Biochemist: The surface this minibinder covers is mostly helical, with aromatic side chains flanked by charged ones. It belongs to nucleoside 2-deoxyribosyltransferase from Candidatus Paceibacterota.

The target sequence is: MKAFFTGSPRALKDYTAEHQQIYEAISRCGFTHLSDLVIKADPVAFYEKTNDEVFCHYKDTIECLKKADVLIAEISFHSLSMGYLVEKALGMNKPVIVLHQKNLTPFFFTGIENERLQIVAYDQSNVFEVVKNSLEYALTKQDVRFDFFVSSKISQFLDLVARVKKVPRSVYLRTLIERDMQTPEMKELIEANN

The 89-residue starting binder is: GLRERLRELQAAFFELVAIFRALQSEAREIEREAEEEREEGGGDSEEEERIRERLEEIREELEIVERAMWLILRAVEKLEYEIDEEERQ

Co-folded model of the target and the binder:
């Protein structure tokens, strides 16, 4: 699982420890970071970029977002650029976790009705638990819709199995595919292409 | 002052967002209509070429608008940083 963790460069001077704690918590949850700029960036250097460097920066940011399984944004300081990034990510159907310090609620985001968006307060005493729980919830929102046609024979079989086993047709199909994914030959295939 | 400049930049950003969204909406409508025609068995190569050309024009316009949005975002961030530093002193 790949995580894109970011925050406003404005926050670096005041929130370095918090960014480090969040970064480490994401790693401890088994996610690979797509960028470490949030913990290594120099805010002065960021604001001194040329126009071409700005274009490259934002293109790289969008590329990270496309590769990410989840966006985590620390938004204790109001930031138009972070708001734009959150909106972009939600438009890509990416799970988004907005983290903010207690008492610094980012009210701009509280009006967004999207089940992929979490807005979660944290502090020094609970940062690991907040990140862990938020990532676990975000993974439940990665499901994709997949539609295909089946023969009437397959359709009738699915109806029979659903009635007899008392499970939804979709649950039965997912279970079959998940079992095949766990066979030795499929595990070997997955590992060879990972 | 600095806050008045900030409000002007924010307003400019949201104007560009509106233009960007309008162009995206136009592109999605063109794609939807083209897909409906293909499903109905229509496959006029001259019409498909016109559609492709219009979508390429929109893509180019979207890139120009998005680049302007990125420059304004950086200017807003820089101005907010300057305001923060002034208030710390």

Structural biologist: The binder meets that surface mainly through its second helix. All structures and outcomes here are computed predictions, with no binding measurements behind them.

Biochemist: Each round mutates the best binder so far, the incumbent. How does R74H, in the second helix, stack up against the start?

Structural biologist: Binder Arg74 lies against target Phe46, Tyr47, Lys49 and Val54, hydrogen-bonding to the backbones of Phe46 and Lys49. Predicted binding is roughly level, so the start stays. Histidine keeps those neighbors without the hydrogen bonds; new bonds elsewhere, to target Tyr47 and Tyr58, may compensate.

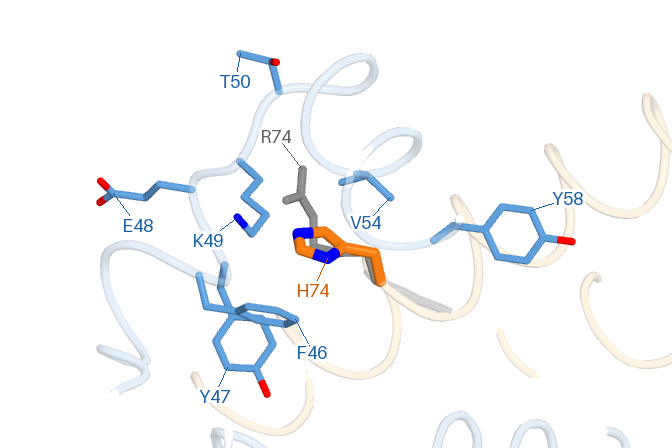
R74H, with the old side chain gray, the new one orange, and target residues including Phe46, Tyr47, Lys49 and Val54 blue. Here and below, any dashes link polar atoms that lie close in one sampled model; the description keeps to bonds found in a majority of the models.

Biochemist: Does Y81K give the target a stronger partner?

Structural biologist: Binder Tyr81, farther along that helix, touches target Arg10, Pro43 and Tyr47. Yes, a stronger partner is predicted, and it becomes the incumbent. Lysine keeps only Tyr47, while binder Glu77 reaches target Pro9 and binder Glu80 bonds to the backbone of target Leu80. Removing the bulky ring may let these neighbors settle better.

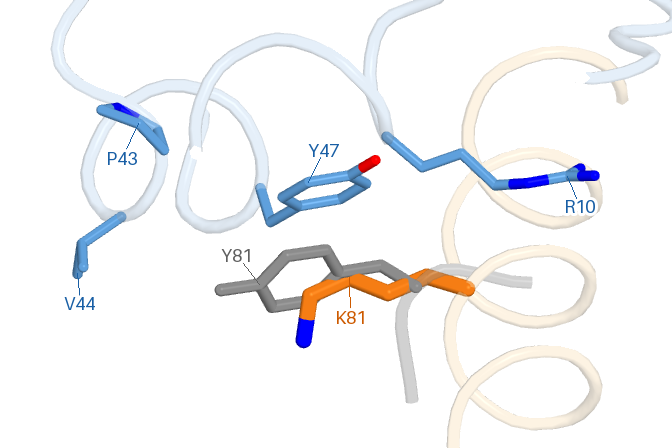
Y81K beside target Arg10, Pro43 and Tyr47.

Biochemist: Does D84S reduce binding?

Structural biologist: Binder Asp84, near the second helix's end, rests against target Arg10. Yes, predicted binding falls sharply, so aspartate stays. The variant cannot be placed reliably on the target. Plausibly, the positive arginine needs a negative partner, which serine cannot supply.

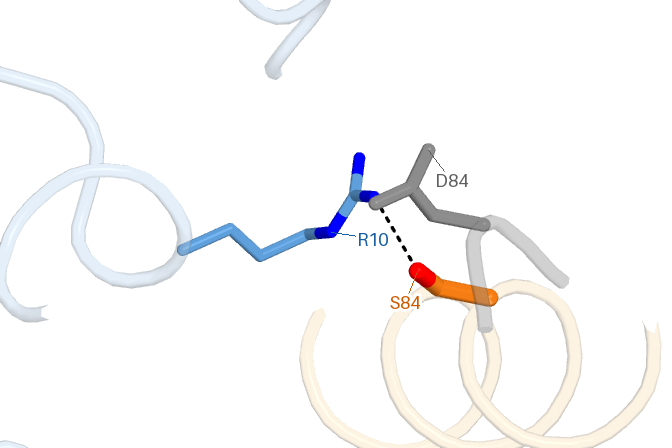
D84S beside target Arg10.

Biochemist: Tell me if W70Q compromises binding.

Structural biologist: Binder Trp70, in the second helix, contacts target Phe55, Tyr58, Lys59 and Tyr84, hydrogen-bonding to the last. Yes, modelled binding is compromised, and the mutation is dropped. Glutamine retains only Phe55 and Tyr58, and binder Leu71 and Leu73 lose some packing. This aromatic patch probably prefers a broad ring to a flexible amide.

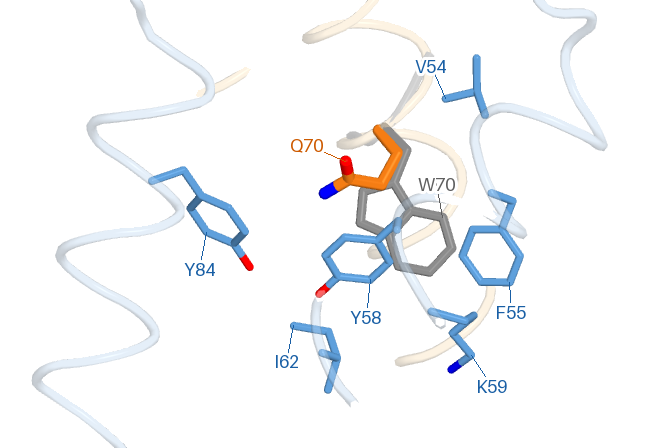
W70Q among target Phe55, Tyr58, Lys59 and Tyr84.

Biochemist: How does F13K compare with the incumbent?

Structural biologist: Binder Phe13 reaches from the first helix to target Leu80 and Tyr84. The variant is predicted to fall far behind, so phenylalanine stays. No dependable bound arrangement emerges; the likely cost is putting a charge where a ring covers nonpolar surface.

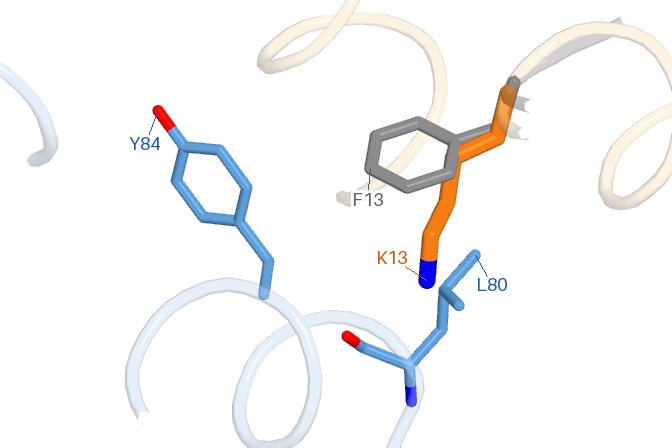
F13K, laid onto the earlier design's pose, beside target Leu80 and Tyr84.

Biochemist: With Y81K in place, does R74H make a stronger partner?

Structural biologist: Binder Arg74 now touches target Val54 and hydrogen-bonds to target Asn51 and the Lys49 backbone. Yes, computed binding is stronger, and the incumbent now carries both mutations. Histidine nestles against target Phe46, Tyr47, Lys49 and Val54, bonding to the Tyr47 backbone. The same mutation is neutral alongside binder Tyr81, so context matters. Both positions touch target Tyr47, and lysine may leave histidine a better approach to it.

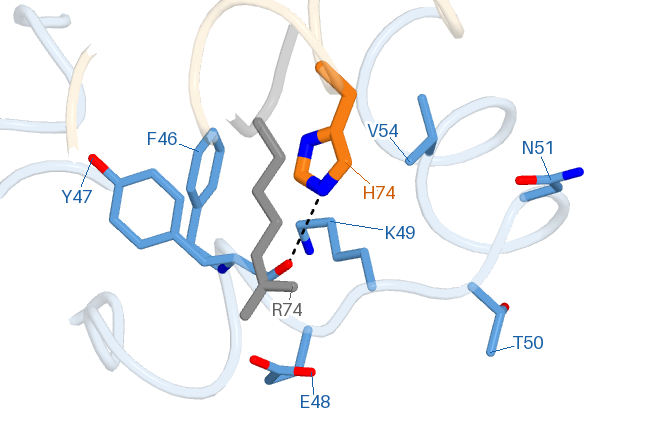
R74H among target Phe46, Tyr47, Lys49, Asn51 and Val54.

Biochemist: Does W70F reduce binding?

Structural biologist: Binder Trp70 still touches target Phe55, Tyr58 and Lys59 and bonds to Tyr84. No, predicted binding holds, though the incumbent stays. Phenylalanine loses Tyr84 but keeps the others, and new salt bridges form elsewhere. Set beside glutamine, this suggests that ring packing matters more than tryptophan's hydrogen bond.

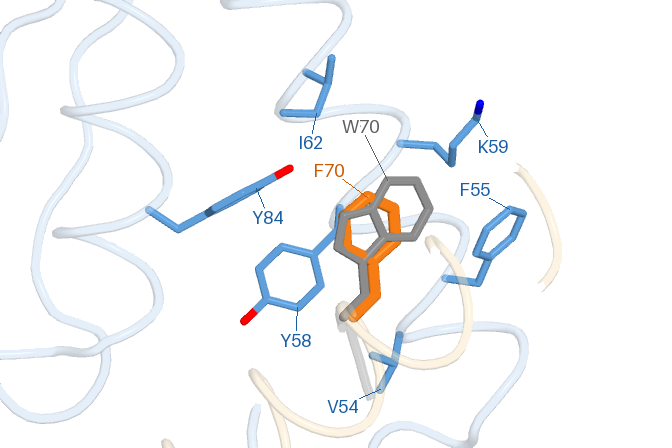
W70F among target Phe55, Tyr58, Lys59 and Tyr84.

Biochemist: Tell me whether E66Q compromises binding.

Structural biologist: Binder Glu66, in the second helix, hydrogen-bonds to target Tyr84 and forms a salt bridge with target Lys88. No, binding is expected to remain intact, and the incumbent is unchanged. Glutamine only grazes both residues. Those polar links may add little, perhaps because water competes for them.

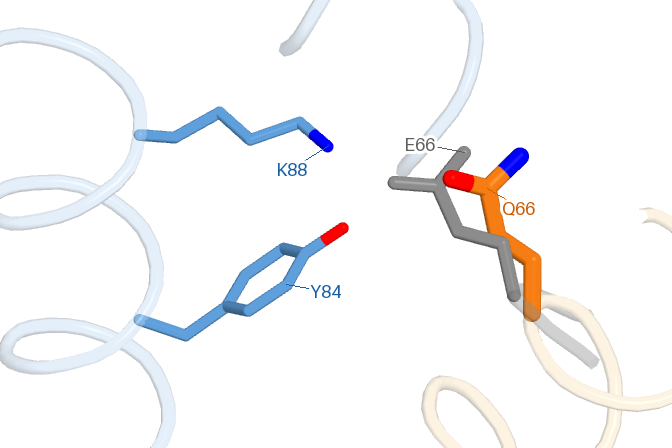
E66Q beside target Tyr84 and Lys88.

Biochemist: How does R21H stack up?

Structural biologist: Binder Arg21, in the first helix, has no lasting contact with the target. The prediction is roughly level, so arginine stays. Histidine makes no steady contact either, which fits the lack of change.

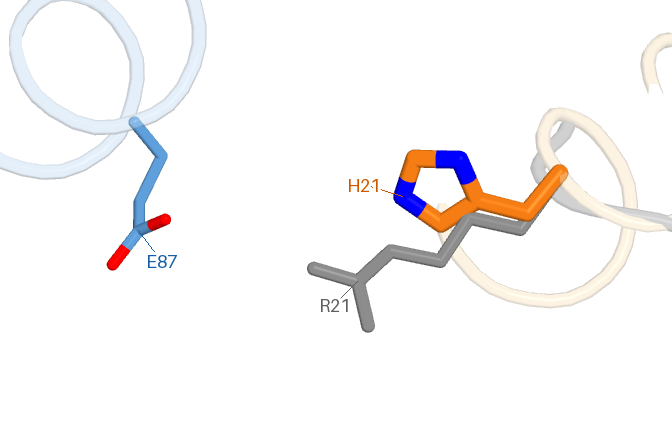
R21H with target Glu87.

Biochemist: Could K78L give the target a stronger partner?

Structural biologist: Binder Lys78, in the second helix, leans on target Tyr47. No, an equivalent one is predicted, and it is not adopted. Leucine touches the same ring, suggesting that lysine contributes through its hydrocarbon stem more than its charge.

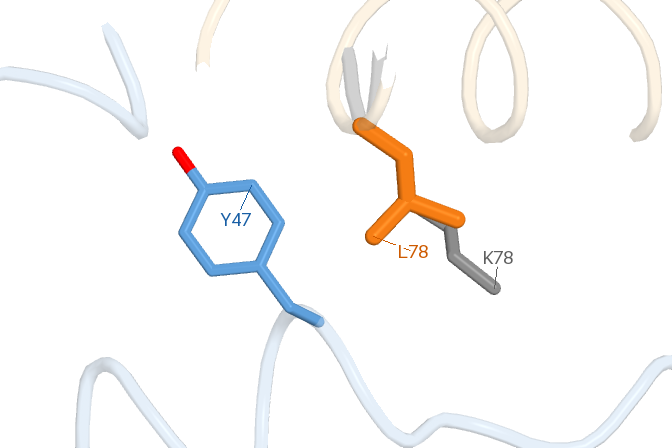
K78L beside target Tyr47.

Biochemist: Does K78I reduce binding?

Structural biologist: Again binder Lys78 starts against target Tyr47. No, modelled binding holds, and lysine stays. Isoleucine hardly reaches the ring, and binder His74 loses its backbone bond, while binder Glu80 gains links to target Arg10 and Leu80. These shifts may cancel, or this position may simply contribute little.

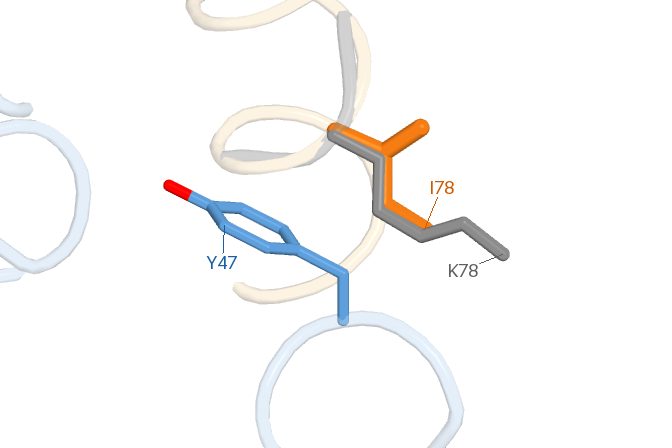
K78I beside target Tyr47.

Biochemist: Tell me if E39R compromises binding.

Structural biologist: Binder Glu39, in the first helix, makes no persistent target contact. No, predicted binding is intact, and the incumbent stands. Arginine also finds no steady partner, probably why reversing the charge matters so little.

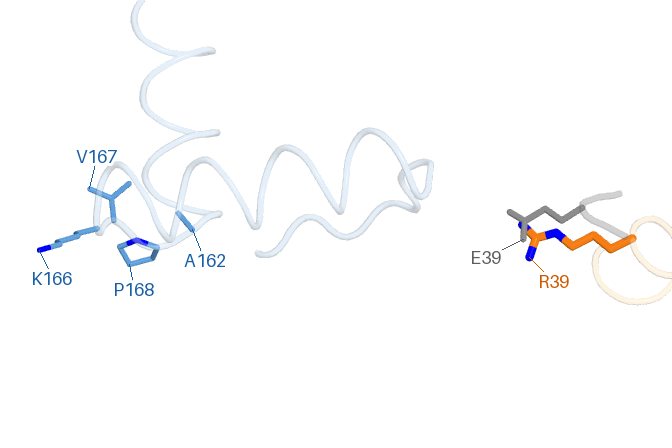
E39R with target Ala162, Lys166, Val167 and Pro168.

Biochemist: Where does R21F stand against the incumbent?

Structural biologist: Binder Arg21 still has no stable hold on the target. The variant comes out behind in the prediction and is dropped. Phenylalanine has no such hold either, yet binder Trp70 and His74 lose their hydrogen bonds to the target. The local contacts don't explain this.

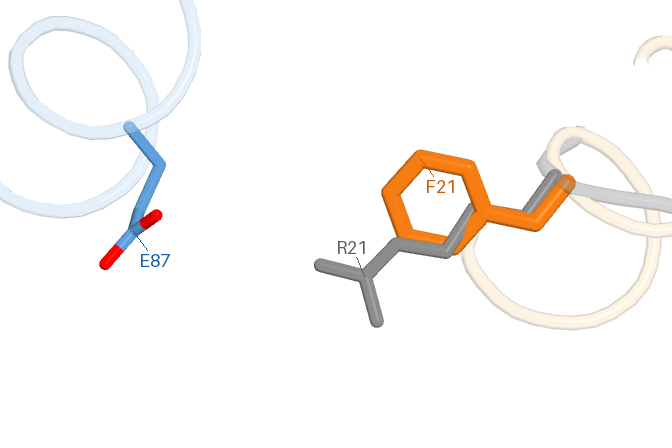
R21F with target Glu87.

Biochemist: Does R67M make a stronger partner?

Structural biologist: Binder Arg67, in the second helix, lies on target Phe55, near the similarly positive target Lys59. No, a weaker one is predicted, so arginine stays. Methionine touches target Phe55 and Tyr58, but binder Trp70 shifts toward target Thr61, losing Phe55, Lys59 and its bond to Tyr84. Disturbing that ring may outweigh any relief from charge repulsion.

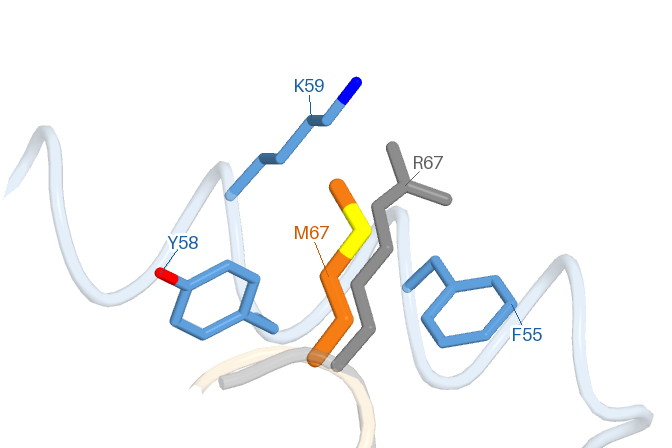
R67M beside target Phe55, Tyr58 and Lys59.

Biochemist: Does R21K reduce binding?

Structural biologist: Binder Arg21, as before, lacks a regular target partner. No, computed binding holds, and the incumbent remains. Lysine lacks one too. With histidine also tolerated and phenylalanine not, the position may prefer polar side chains.

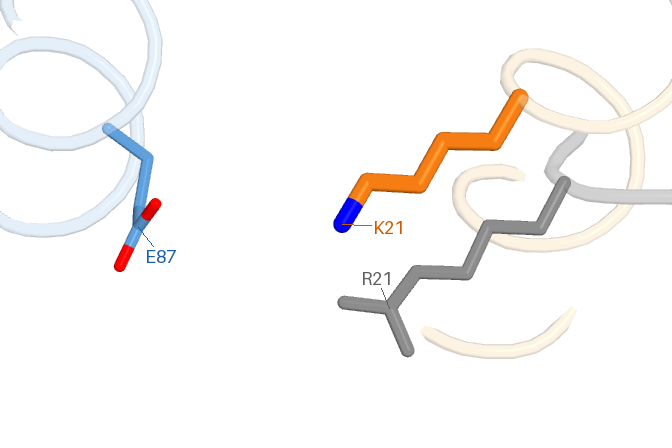
R21K with target Glu87.

Biochemist: Which design is best overall?

Structural biologist: The one carrying Y81K and R74H, which has a confidently modelled interface and is predicted to bind better than the start.

Its sequence is: GLRERLRELQAAFFELVAIFRALQSEAREIEREAEEEREEGGGDSEEEERIRERLEEIREELEIVERAMWLILHAVEKLEKEIDEEERQ

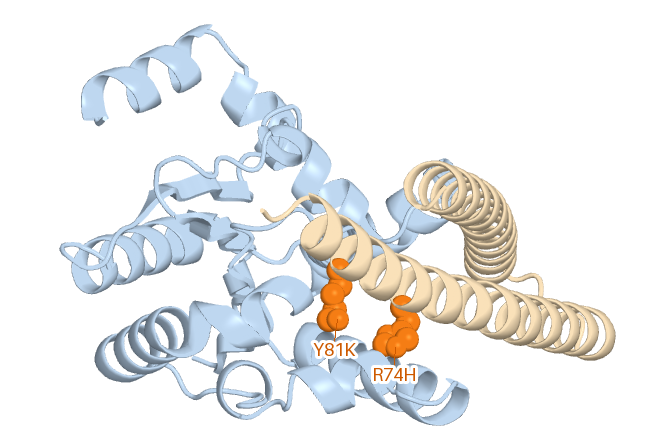
The whole final complex, with the target pale blue, the binder pale orange, and the Y81K and R74H side chains as orange spheres.

Biochemist: What does this target want from a binder?

Structural biologist: The predictions favor a nonpolar center: binder Phe13 over target Leu80 and Tyr84, and tryptophan or phenylalanine at binder position 70 against target Phe55 and Tyr58. Binder Phe14, Met69, Leu71, Leu73 and Val76 extend that packing, and binder Glu77 bonds to target Ser79 and Ser81, though no mutation tests these.

Around that center, they favor acidic binder Asp84 facing target Arg10, and binder Lys81 beside target Tyr47, with binder His74 helping once that lysine is present. Binder positions 39, 66 and 78 tolerate the substitutions tried without gain. In the binder, the predictions argue against a charge at 13, losing the acid at 84, trading the ring at 70 for an amide, methionine at 67 and phenylalanine at 21.